Engineer: Our target is an antitoxin from Actinomycetes, possibly just one domain of it: MASVTLSEFRGRQSDYIATAQREPVEITSRGARVRAVVVSPEFYRRALEAMEDQADVETAARARQERGSVSHDQLVEQLGG

The starting binder is an antibody Fv, with heavy (HC) and light (LC) chains each numbered sequentially: VH: EVQLVESGGGLVQPGGSLRLSCAASGFSIYLKPMHWVRQAPGKGLEWVGWINPRKDKTDYADSVKGRFTISADTSKNTAYLQMNSLRAEDTAVYYCARLYVGLDYWGQGTLVTVSS VL: DIQMTQSPSSLSASVGDRVTITCRASQDIDDDLAWYQQKPGKAPKLLIYSASTLYSGVPSRFSGSGSGTDFTLTISSLQPEDFATYYCQQDEDSQYTFGQGTKVEIK

Here is the predicted structure of the unmutated complex.
Amino acid sequence: MASVTLSEFRGRQSDYIATAQREPVEITSRGARVRAVVVSPEFYRRALEAMEDQADVETAARARQERGSVSHDQLVEQLGG
Amino acid sequence: EVQLVESGGGLVQPGGSLRLSCAASGFSIYLKPMHWVRQAPGKGLEWVGWINPRKDKTDYADSVKGRFTISADTSKNTAYLQMNSLRAEDTAVYYCARLYVGLDYWGQGTLVTVSS
Amino acid sequence: DIQMTQSPSSLSASVGDRVTITCRASQDIDDDLAWYQQKPGKAPKLLIYSASTLYSGVPSRFSGSGSGTDFTLTISSLQPEDFATYYCQQDEDSQYTFGQGTKVEIK
């Protein structure tokens, strides 16, 4: 994970945007405190997808608790896709 | 469950040395700078120094520069504070803390008493 | 070094009061200021970072404002658990200087 000051980022924006396609880039104060993190669109999409999968797992678990009849294999297939 | 646990505090005579440890769990100390902060009895917080293992950098408060050294062993996920040439004014509770958007996780502290 | 000066050094207040604590930096630190709460015998806790951003899990009665050199921590309606010592800290540069602290006591 790369970590650079705002000033460094501004001086080489294209280079750090390119780096962000491979790994997150932290933007920091001079004291290294993290102000923001630049990520690729693909990283962002995967993060959103992970959050949606978490919500689907919770919904399926609640439905199973209420009915007691949805098979484990069906839930896994439904959530794993 | 981020945790920081300091150890190694105790009683030491002036001019002596002591090494504190800060064992981290729930994150990698390679990815977050680690800070030491101290608090003398009845006094406020005083920043001591930090280590950034990723950048291979340290920095220290003027009051301890040349006497204290911060290091890290990333394989043990542990930061250290080596204190040399100790003085009575170094008597304090020593905390380690993790830096992210601020010092967001702290250990419980370990007491160092410098006395004859 | 950037010096941080807090005011007042202590104050007494009642549950339900609006409490205001100020912090002044000796030079411009943009919004690189954090606020911490410390209770006796405990480690400090982060309340606010970037001058005004509330840390996760911190009650909304806490708020921060300011930029540059003058900063304020406000507790809109003081609760019994808010009696503590409060510290500001600049994190603009590598020296991470704390203010002297403000003790908030029960009246």
């Amino acid at each position: 994970m790369a970590s650079v000051t705002l000033s460094e980022f501004r001086g080489r924006q294209s280079d750090y945007i390119a780096t962000a396609q491979r790994e997150p880039v932290e933007i920091t104060s001079r004291g290294a405190r993290v102000r923001a993190v630049v990520v690729s669109p693909e990283f962002y999409r995967r993060a959103l997808e992970a959050m949606e999968d978490q919500a689907d797992v919770e919904t399926a678990a609640r439905a199973r608790q209420e009915r007691g009849s949805v098979s484990h294999d069906q839930l896994v297939e439904q959530l794993g896709g | 469950e981020v945790q920081l646990v300091e150890s190694g505090g105790g009683l030491v005579q002036p001019g002596g040395s002591l090494r504190l440890s800060c064992a981290a769990s729930g994150f990698s100390i390679y990815l977050k700078p680690m800070h030491w902060v101290r608090q003398a009895p009845g006094k406020g917080l005083e920043w001591v120094g930090w280590i950034n293992p990723r950048k291979d950098k340290t920095d220290y408060a003027d009051s301890v520069k040349g006497r204290f050294t911060i290091s890290a062993d990333t394989s043990k996920n542990t930061a250290y504070l080596q204190m040399n040439s100790l003085r009575a004014e170094d008597t304090a509770v020593y905390y380690c803390a993790r830096l992210y958007v601020g010092l967001d996780y702290w250990g419980q502290g370990t007491l160092v008493t410098v006395s004859s | 070094d950037i010096q941080m000066t807090q005011s007042p050094s202590s104050l007494s207040a009642s549950v339900g009061d609006r409490v205001t604590i100020t912090c002044r930096a000796s030079q411009d630190i943009d919004d690189d200021l954090a606020w911490y709460q410390q209770k006796p015998g405990k480690a400090p806790k982060l309340l606010i970072y970037s001058a005004s951003t509330l840390y996760s899990g911190v009650p909304s009665r806490f708020s921060g404002s300011g930029s540059g050199t003058d900063f304020t921590l406000t507790i809109s309606s003081l609760q019994p658990e808010d009696f503590a010592t409060y510290y500001c800290q600049q994190d603009e540069d590598s020296q991470y200087t704390f203010g002297q602290g403000t003790k908030v006591e029960i009246k």

Where does it sit?

Analyst: On the target's loop from Ser29 to Val34, with nearby Met1, Ser3 and Glu26. Binder residues carry HC or LC, and all others are the target's. Every structure and outcome here is a computer prediction, with nothing measured in a lab.

Engineer: What does HC R54N + LC D93W do?

Analyst: HC Arg54, in CDR-H2, hydrogen-bonds to the Met1 backbone and forms a salt bridge with Glu26. LC Asp93, in CDR-L3, grazes Arg30 and Gly31. The mutant is predicted to bind worse than the start. It has no reliable pose, and neither substitution can be blamed individually.

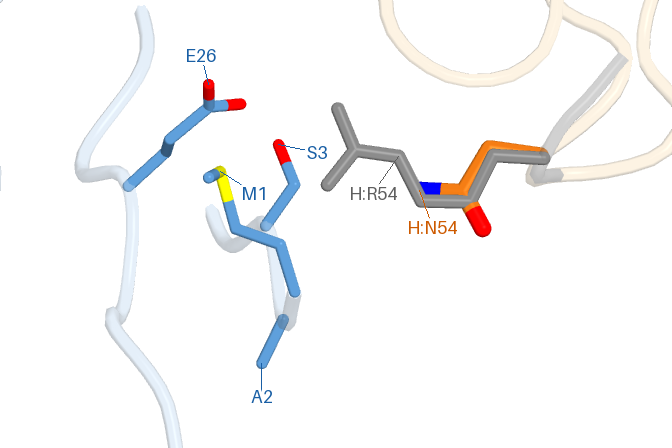
HC R54N near target Met1, Ser3 and Glu26, with the old side chain gray, the new one orange and target residues blue. The close-ups each come from a single predicted structure, whose polar contacts are dashed; the text counts only contacts that most of the models share.

Engineer: And LC D91L alone?

Analyst: LC Asp91, in CDR-L3, lies against Arg33, pairs with its charge and makes a backbone hydrogen bond to Ser29. Leucine is predicted to be harmful. No convincing complex emerges, probably because it cannot offset the arginine's positive charge.

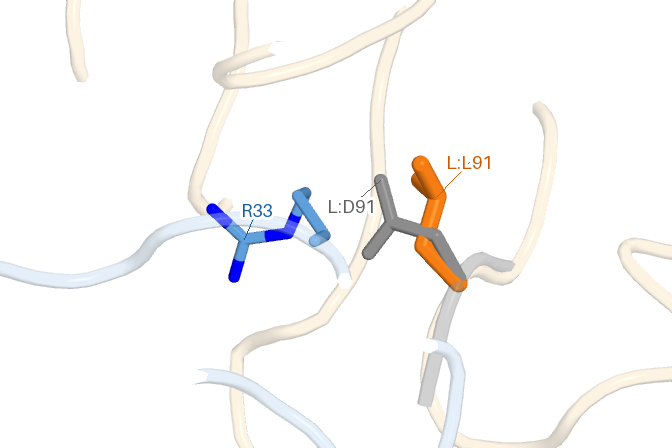
LC D91L beside target Arg33.

Engineer: What about HC N52W?

Analyst: HC Asn52, in CDR-H2, only brushes Ala32. Tryptophan is predicted to be harmless, with no real gain, so the start remains the running best. The ring rests on Ser3 and Ala32, and HC Leu99 also reaches Ala32, but extra contact alone does not lift the prediction.

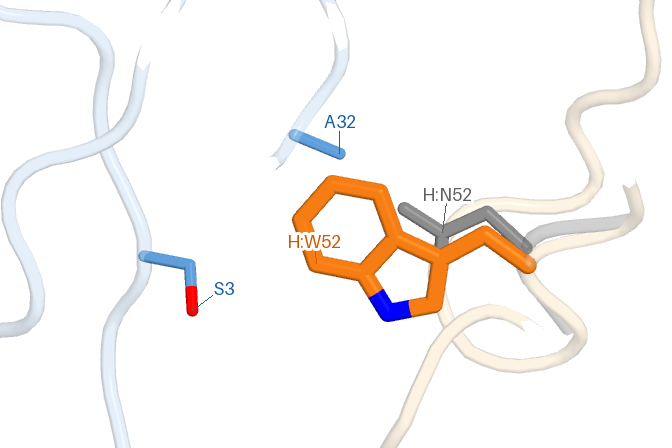
HC N52W beside target Ser3 and Ala32.

Engineer: How does HC R54Q + LC S94P fare?

Analyst: HC Arg54 holds Met1 and Glu26, while LC Ser94 in CDR-L3 scarcely meets Gly31. This mutant is predicted to bind better and becomes the running best. Glutamine keeps the Met1 backbone bond, HC Lys32 takes over the Glu26 salt bridge, and proline leans on Arg30. LC Asp31 now pairs with Arg33 and HC Leu99 meets Ala32, though HC Val101 loses its backbone bond to Arg33. Proline may stiffen its loop, but the substitutions' effects cannot be separated.

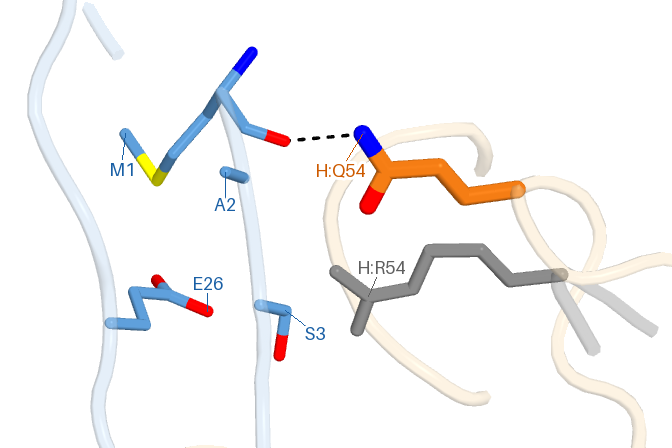
HC R54Q near target Met1, Ser3 and Glu26.

Engineer: Building on that, HC V101R + LC S50R + LC P94F?

Analyst: HC Val101, in CDR-H3, skims Arg33 and Val34. LC Ser50, in CDR-L2, hydrogen-bonds to Arg33, and LC Pro94 contacts Arg30. The combination is predicted to be severely damaging, and its placement becomes uncertain. New arginines near Arg33 could repel it, although phenylalanine's bulk may contribute.

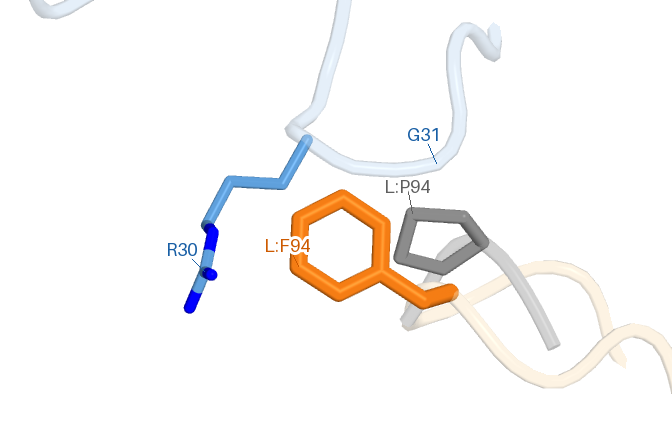
LC P94F beside target Arg30 and Gly31.

Engineer: What happens with HC Y100R + LC S50N?

Analyst: HC Tyr100, in CDR-H3, lies against Val34, their backbones hydrogen-bonded, and LC Ser50 bonds to Arg33. The pair is predicted to bind far worse. Without a dependable pose, I can only suggest that trading an aromatic ring for positive charge suits this arginine-rich loop poorly.

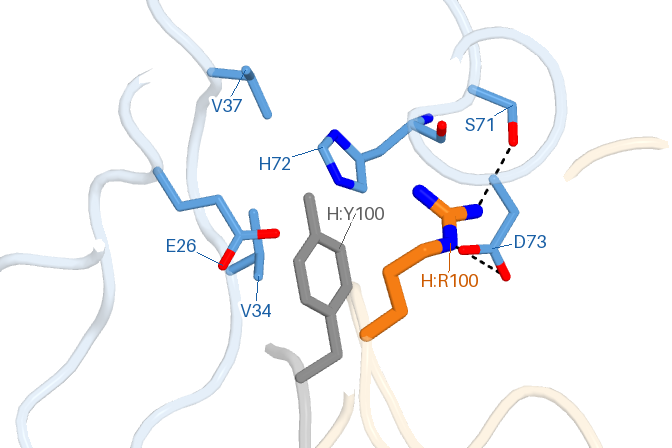
HC Y100R with target Glu26, Val34 and Val37.

Engineer: And HC L99F?

Analyst: HC Leu99, in CDR-H3, nestles against Ala32 and Arg33. Phenylalanine is predicted to be harmful. It touches the same residues, but LC Asp91 and LC Glu92 lose the backbone hydrogen bonds they make with Gly31 in the running best. The larger ring may nudge the target loop away from the LC.

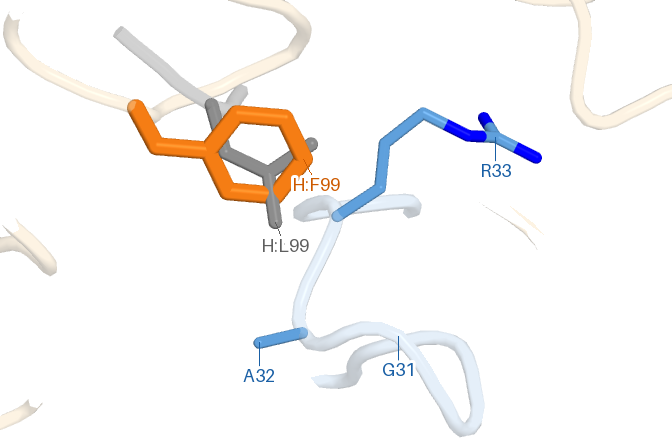
HC L99F beside target Gly31, Ala32 and Arg33.

Engineer: What of HC Y100A + LC D91Y + LC E92S?

Analyst: HC Tyr100 holds Val34, and LC Asp91 engages Ser29, Gly31 and Arg33. LC Glu92 pairs with Arg30 and bonds to the Gly31 backbone. This mutant is predicted to bind much worse, with no trustworthy pose. Losing the aspartate is a plausible cause, given LC D91L, but a ring and another acid disappear with it.

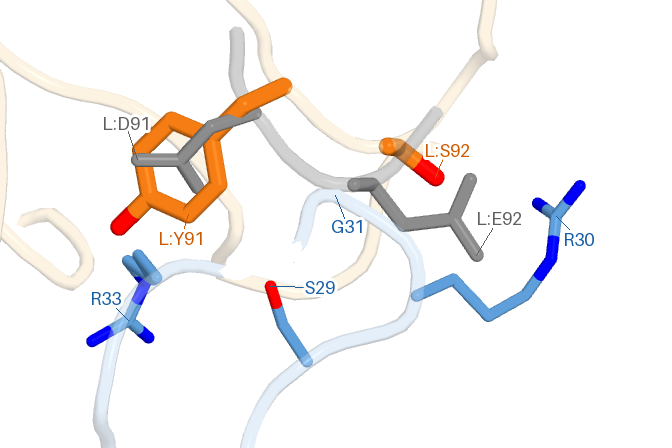
LC D91Y + LC E92S near target Ser29, Arg30, Gly31 and Arg33.

Engineer: How about HC L99D?

Analyst: That replaces the leucine against Ala32 and Arg33. Aspartate is predicted to be very harmful, leaving no well-defined complex. Burying a charge there is probably costly, even near an arginine. Together with phenylalanine, it suggests that both size and nonpolar character matter.

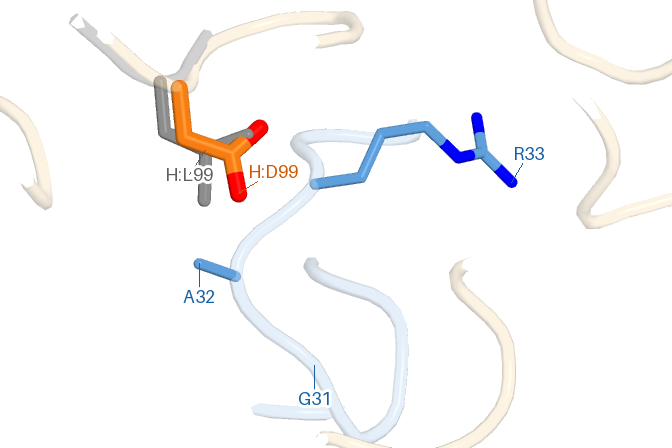
HC L99D beside target Gly31, Ala32 and Arg33.

Engineer: And HC Y100F?

Analyst: The tyrosine meets Val34 through packing and a backbone bond. Removing its hydroxyl is predicted to be tolerated, and the running best is unchanged. Phenylalanine keeps both interactions, so the hydroxyl looks dispensable.

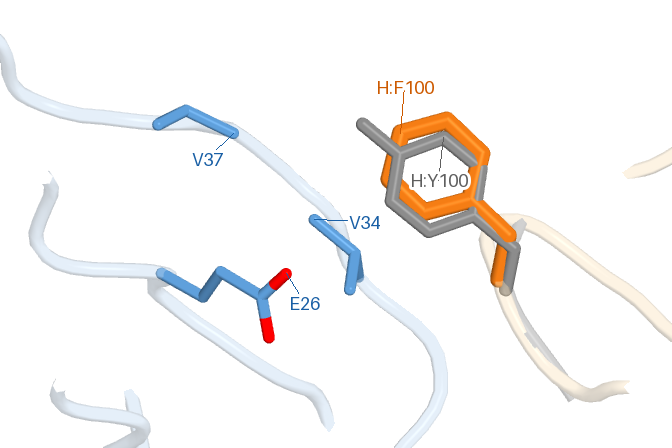
HC Y100F with target Glu26, Val34 and Val37.

Engineer: What does HC Y100W + HC V101Y + LC P94D give?

Analyst: HC Tyr100 sits on Val34, HC Val101 lightly touches Arg33 and Val34, and LC Pro94 rests on Arg30. Together the substitutions are predicted to be highly damaging, and no pose is credible. Larger neighboring rings might crowd CDR-H3, or losing proline might loosen CDR-L3.

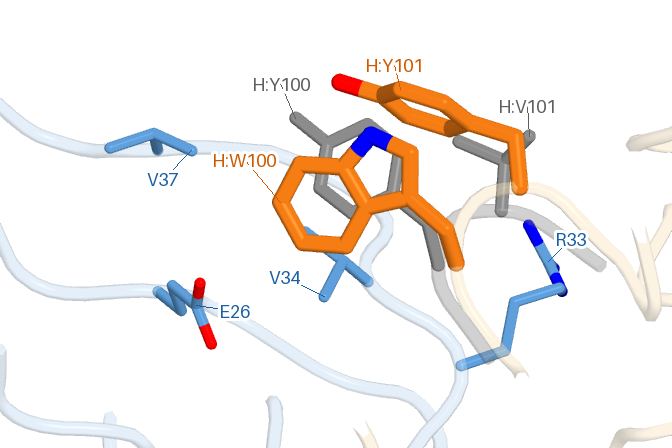
HC Y100W + HC V101Y near target Glu26, Arg33, Val34 and Val37.

Engineer: What about HC L31Y, in CDR-H1?

Analyst: HC Leu31 makes only glancing contact with Met1. The mutant is predicted to bind about equally well and is not carried forward. Tyrosine lies more fully against Met1, but covering a potentially mobile chain end may be worth little.

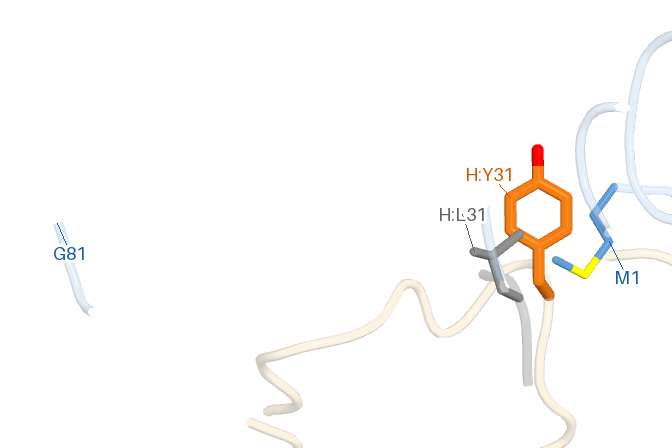
HC L31Y with target Met1 and Gly81.

Engineer: And next door, HC K32R?

Analyst: HC Lys32 forms the salt bridge with Glu26. Arginine is predicted to be advantageous and joins the running best. It makes the same bridge, so the contacts do not explain the gain. Its broad guanidinium group may meet the carboxylate with better geometry.

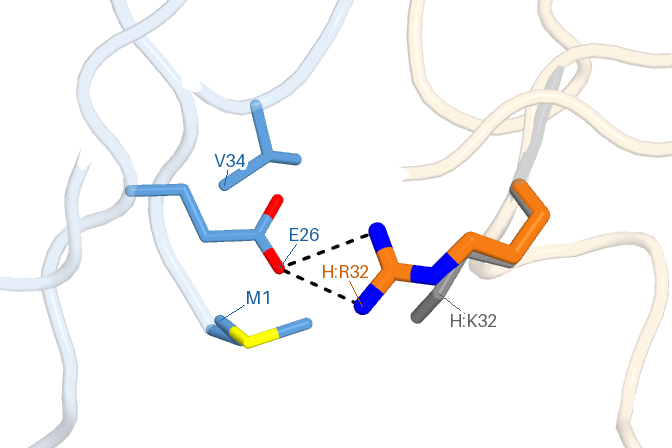
HC K32R near target Met1, Glu26 and Val34.

Engineer: From there, HC N52W + HC T58I + LC E92W?

Analyst: HC Asn52 and HC Thr58, both in CDR-H2, have no lasting target contact here. LC Glu92 pairs with Arg30 and bonds to the Gly31 backbone. The mutant is predicted to bind better, so all three substitutions are kept.

HC Trp52 covers Ser3 and Ala32, while HC Ile58 remains unengaged. LC Trp92 trades the salt bridge for packing against Arg30 and keeps the Gly31 bond. HC Trp50 gains contact with Ala32 and LC Pro94 with Gly31, while LC Asp91 loses its Ser29 bond. An aromatic face often suits arginine, but no substitution can take sole credit, and HC N52W alone is neutral in the starting design.

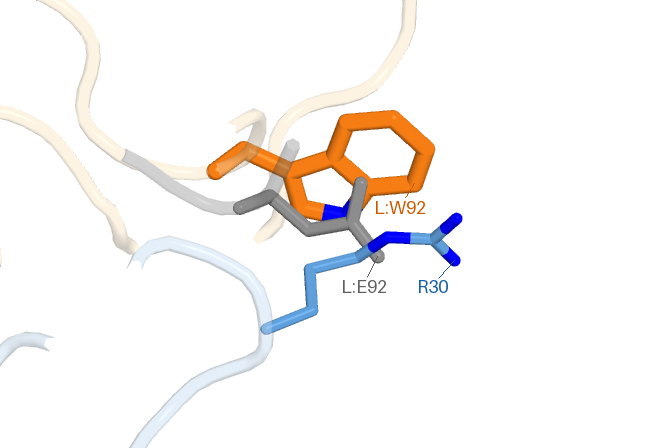
LC E92W beside target Arg30.

Engineer: How does HC L31Y + HC W52Y + LC P94S compare?

Analyst: HC Leu31 now rests on Met1, HC Trp52 on Ser3 and Ala32, and LC Pro94 on Arg30 and Gly31. This set is predicted to be harmful. HC Tyr31 keeps Met1, HC Tyr52 keeps Ala32 and hydrogen-bonds to Ser3, and LC Ser50 gains a bond to Arg33, but LC Ser94 has no steady partner. The lost packing may outweigh the new hydrogen bonds.

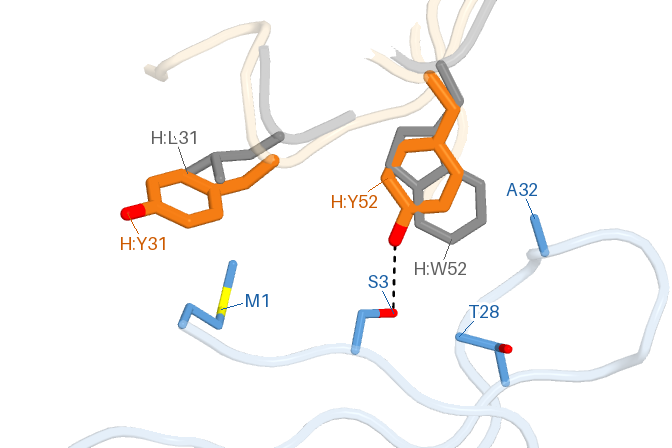
HC W52Y + HC L31Y near target Met1, Ser3, Thr28 and Ala32.

Engineer: And LC D31E + LC Y96Q?

Analyst: LC Asp31, in CDR-L1, pairs with Arg33. LC Tyr96, in CDR-L3, lies on Gly31 and hydrogen-bonds to its backbone. The change is predicted to be harmless but no improvement, so it is not kept. Glutamate hardly reaches Arg33, glutamine makes no stable contact, and LC Pro94 leaves Arg30. The contacts do not explain why these losses cost so little.

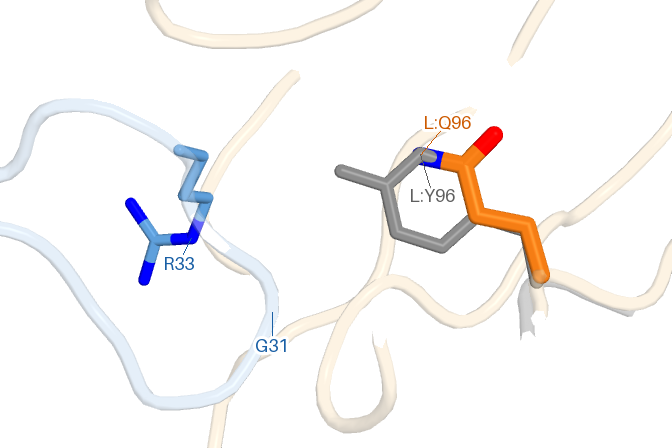
LC Y96Q beside target Gly31 and Arg33.

Engineer: Which design is best overall?

Analyst: The one carrying HC K32R + HC N52W + HC R54Q + HC T58I + LC E92W + LC S94P. It is predicted to bind far better than the start, with moderate confidence in the modelled interface. Its sequence is: VH: EVQLVESGGGLVQPGGSLRLSCAASGFSIYLRPMHWVRQAPGKGLEWVGWIWPQKDKIDYADSVKGRFTISADTSKNTAYLQMNSLRAEDTAVYYCARLYVGLDYWGQGTLVTVSS VL: DIQMTQSPSSLSASVGDRVTITCRASQDIDDDLAWYQQKPGKAPKLLIYSASTLYSGVPSRFSGSGSGTDFTLTISSLQPEDFATYYCQQDWDPQYTFGQGTKVEIK

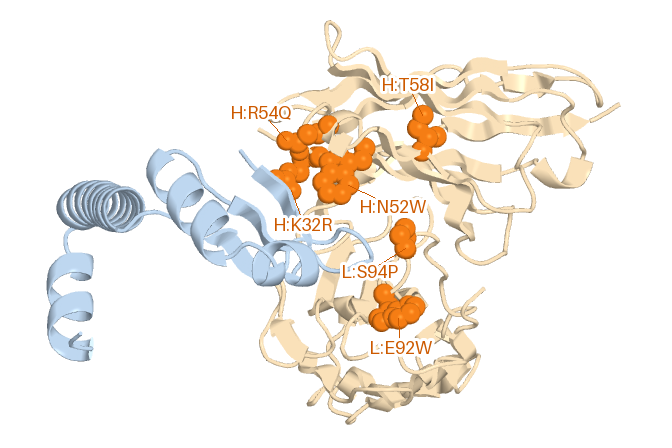
The whole final complex, with the target pale blue, the binder pale orange and side chains that differ from the start as orange spheres.

Engineer: So what does this target want from a binder?

Analyst: The predictions favor acids around Arg33, notably LC Asp91, accompanied by LC Asp32 and the more replaceable LC Asp31. Opposite Glu26, they prefer arginine to lysine at HC 32. They favor a leucine-sized nonpolar side chain at HC 99 against Ala32 and Arg33, and tyrosine or phenylalanine at HC 100, with its backbone bonded to Val34.

With support only from combined substitutions, they also favor LC Trp92 and LC Pro94 around Arg30 and Gly31, HC Trp52 over Ser3 and Ala32, and HC Gln54 at the Met1 backbone. They argue against losing the acid at LC 91, putting an acid or a larger ring at HC 99 and, less certainly, adding positive charge or extra bulk near Arg33 and Val34.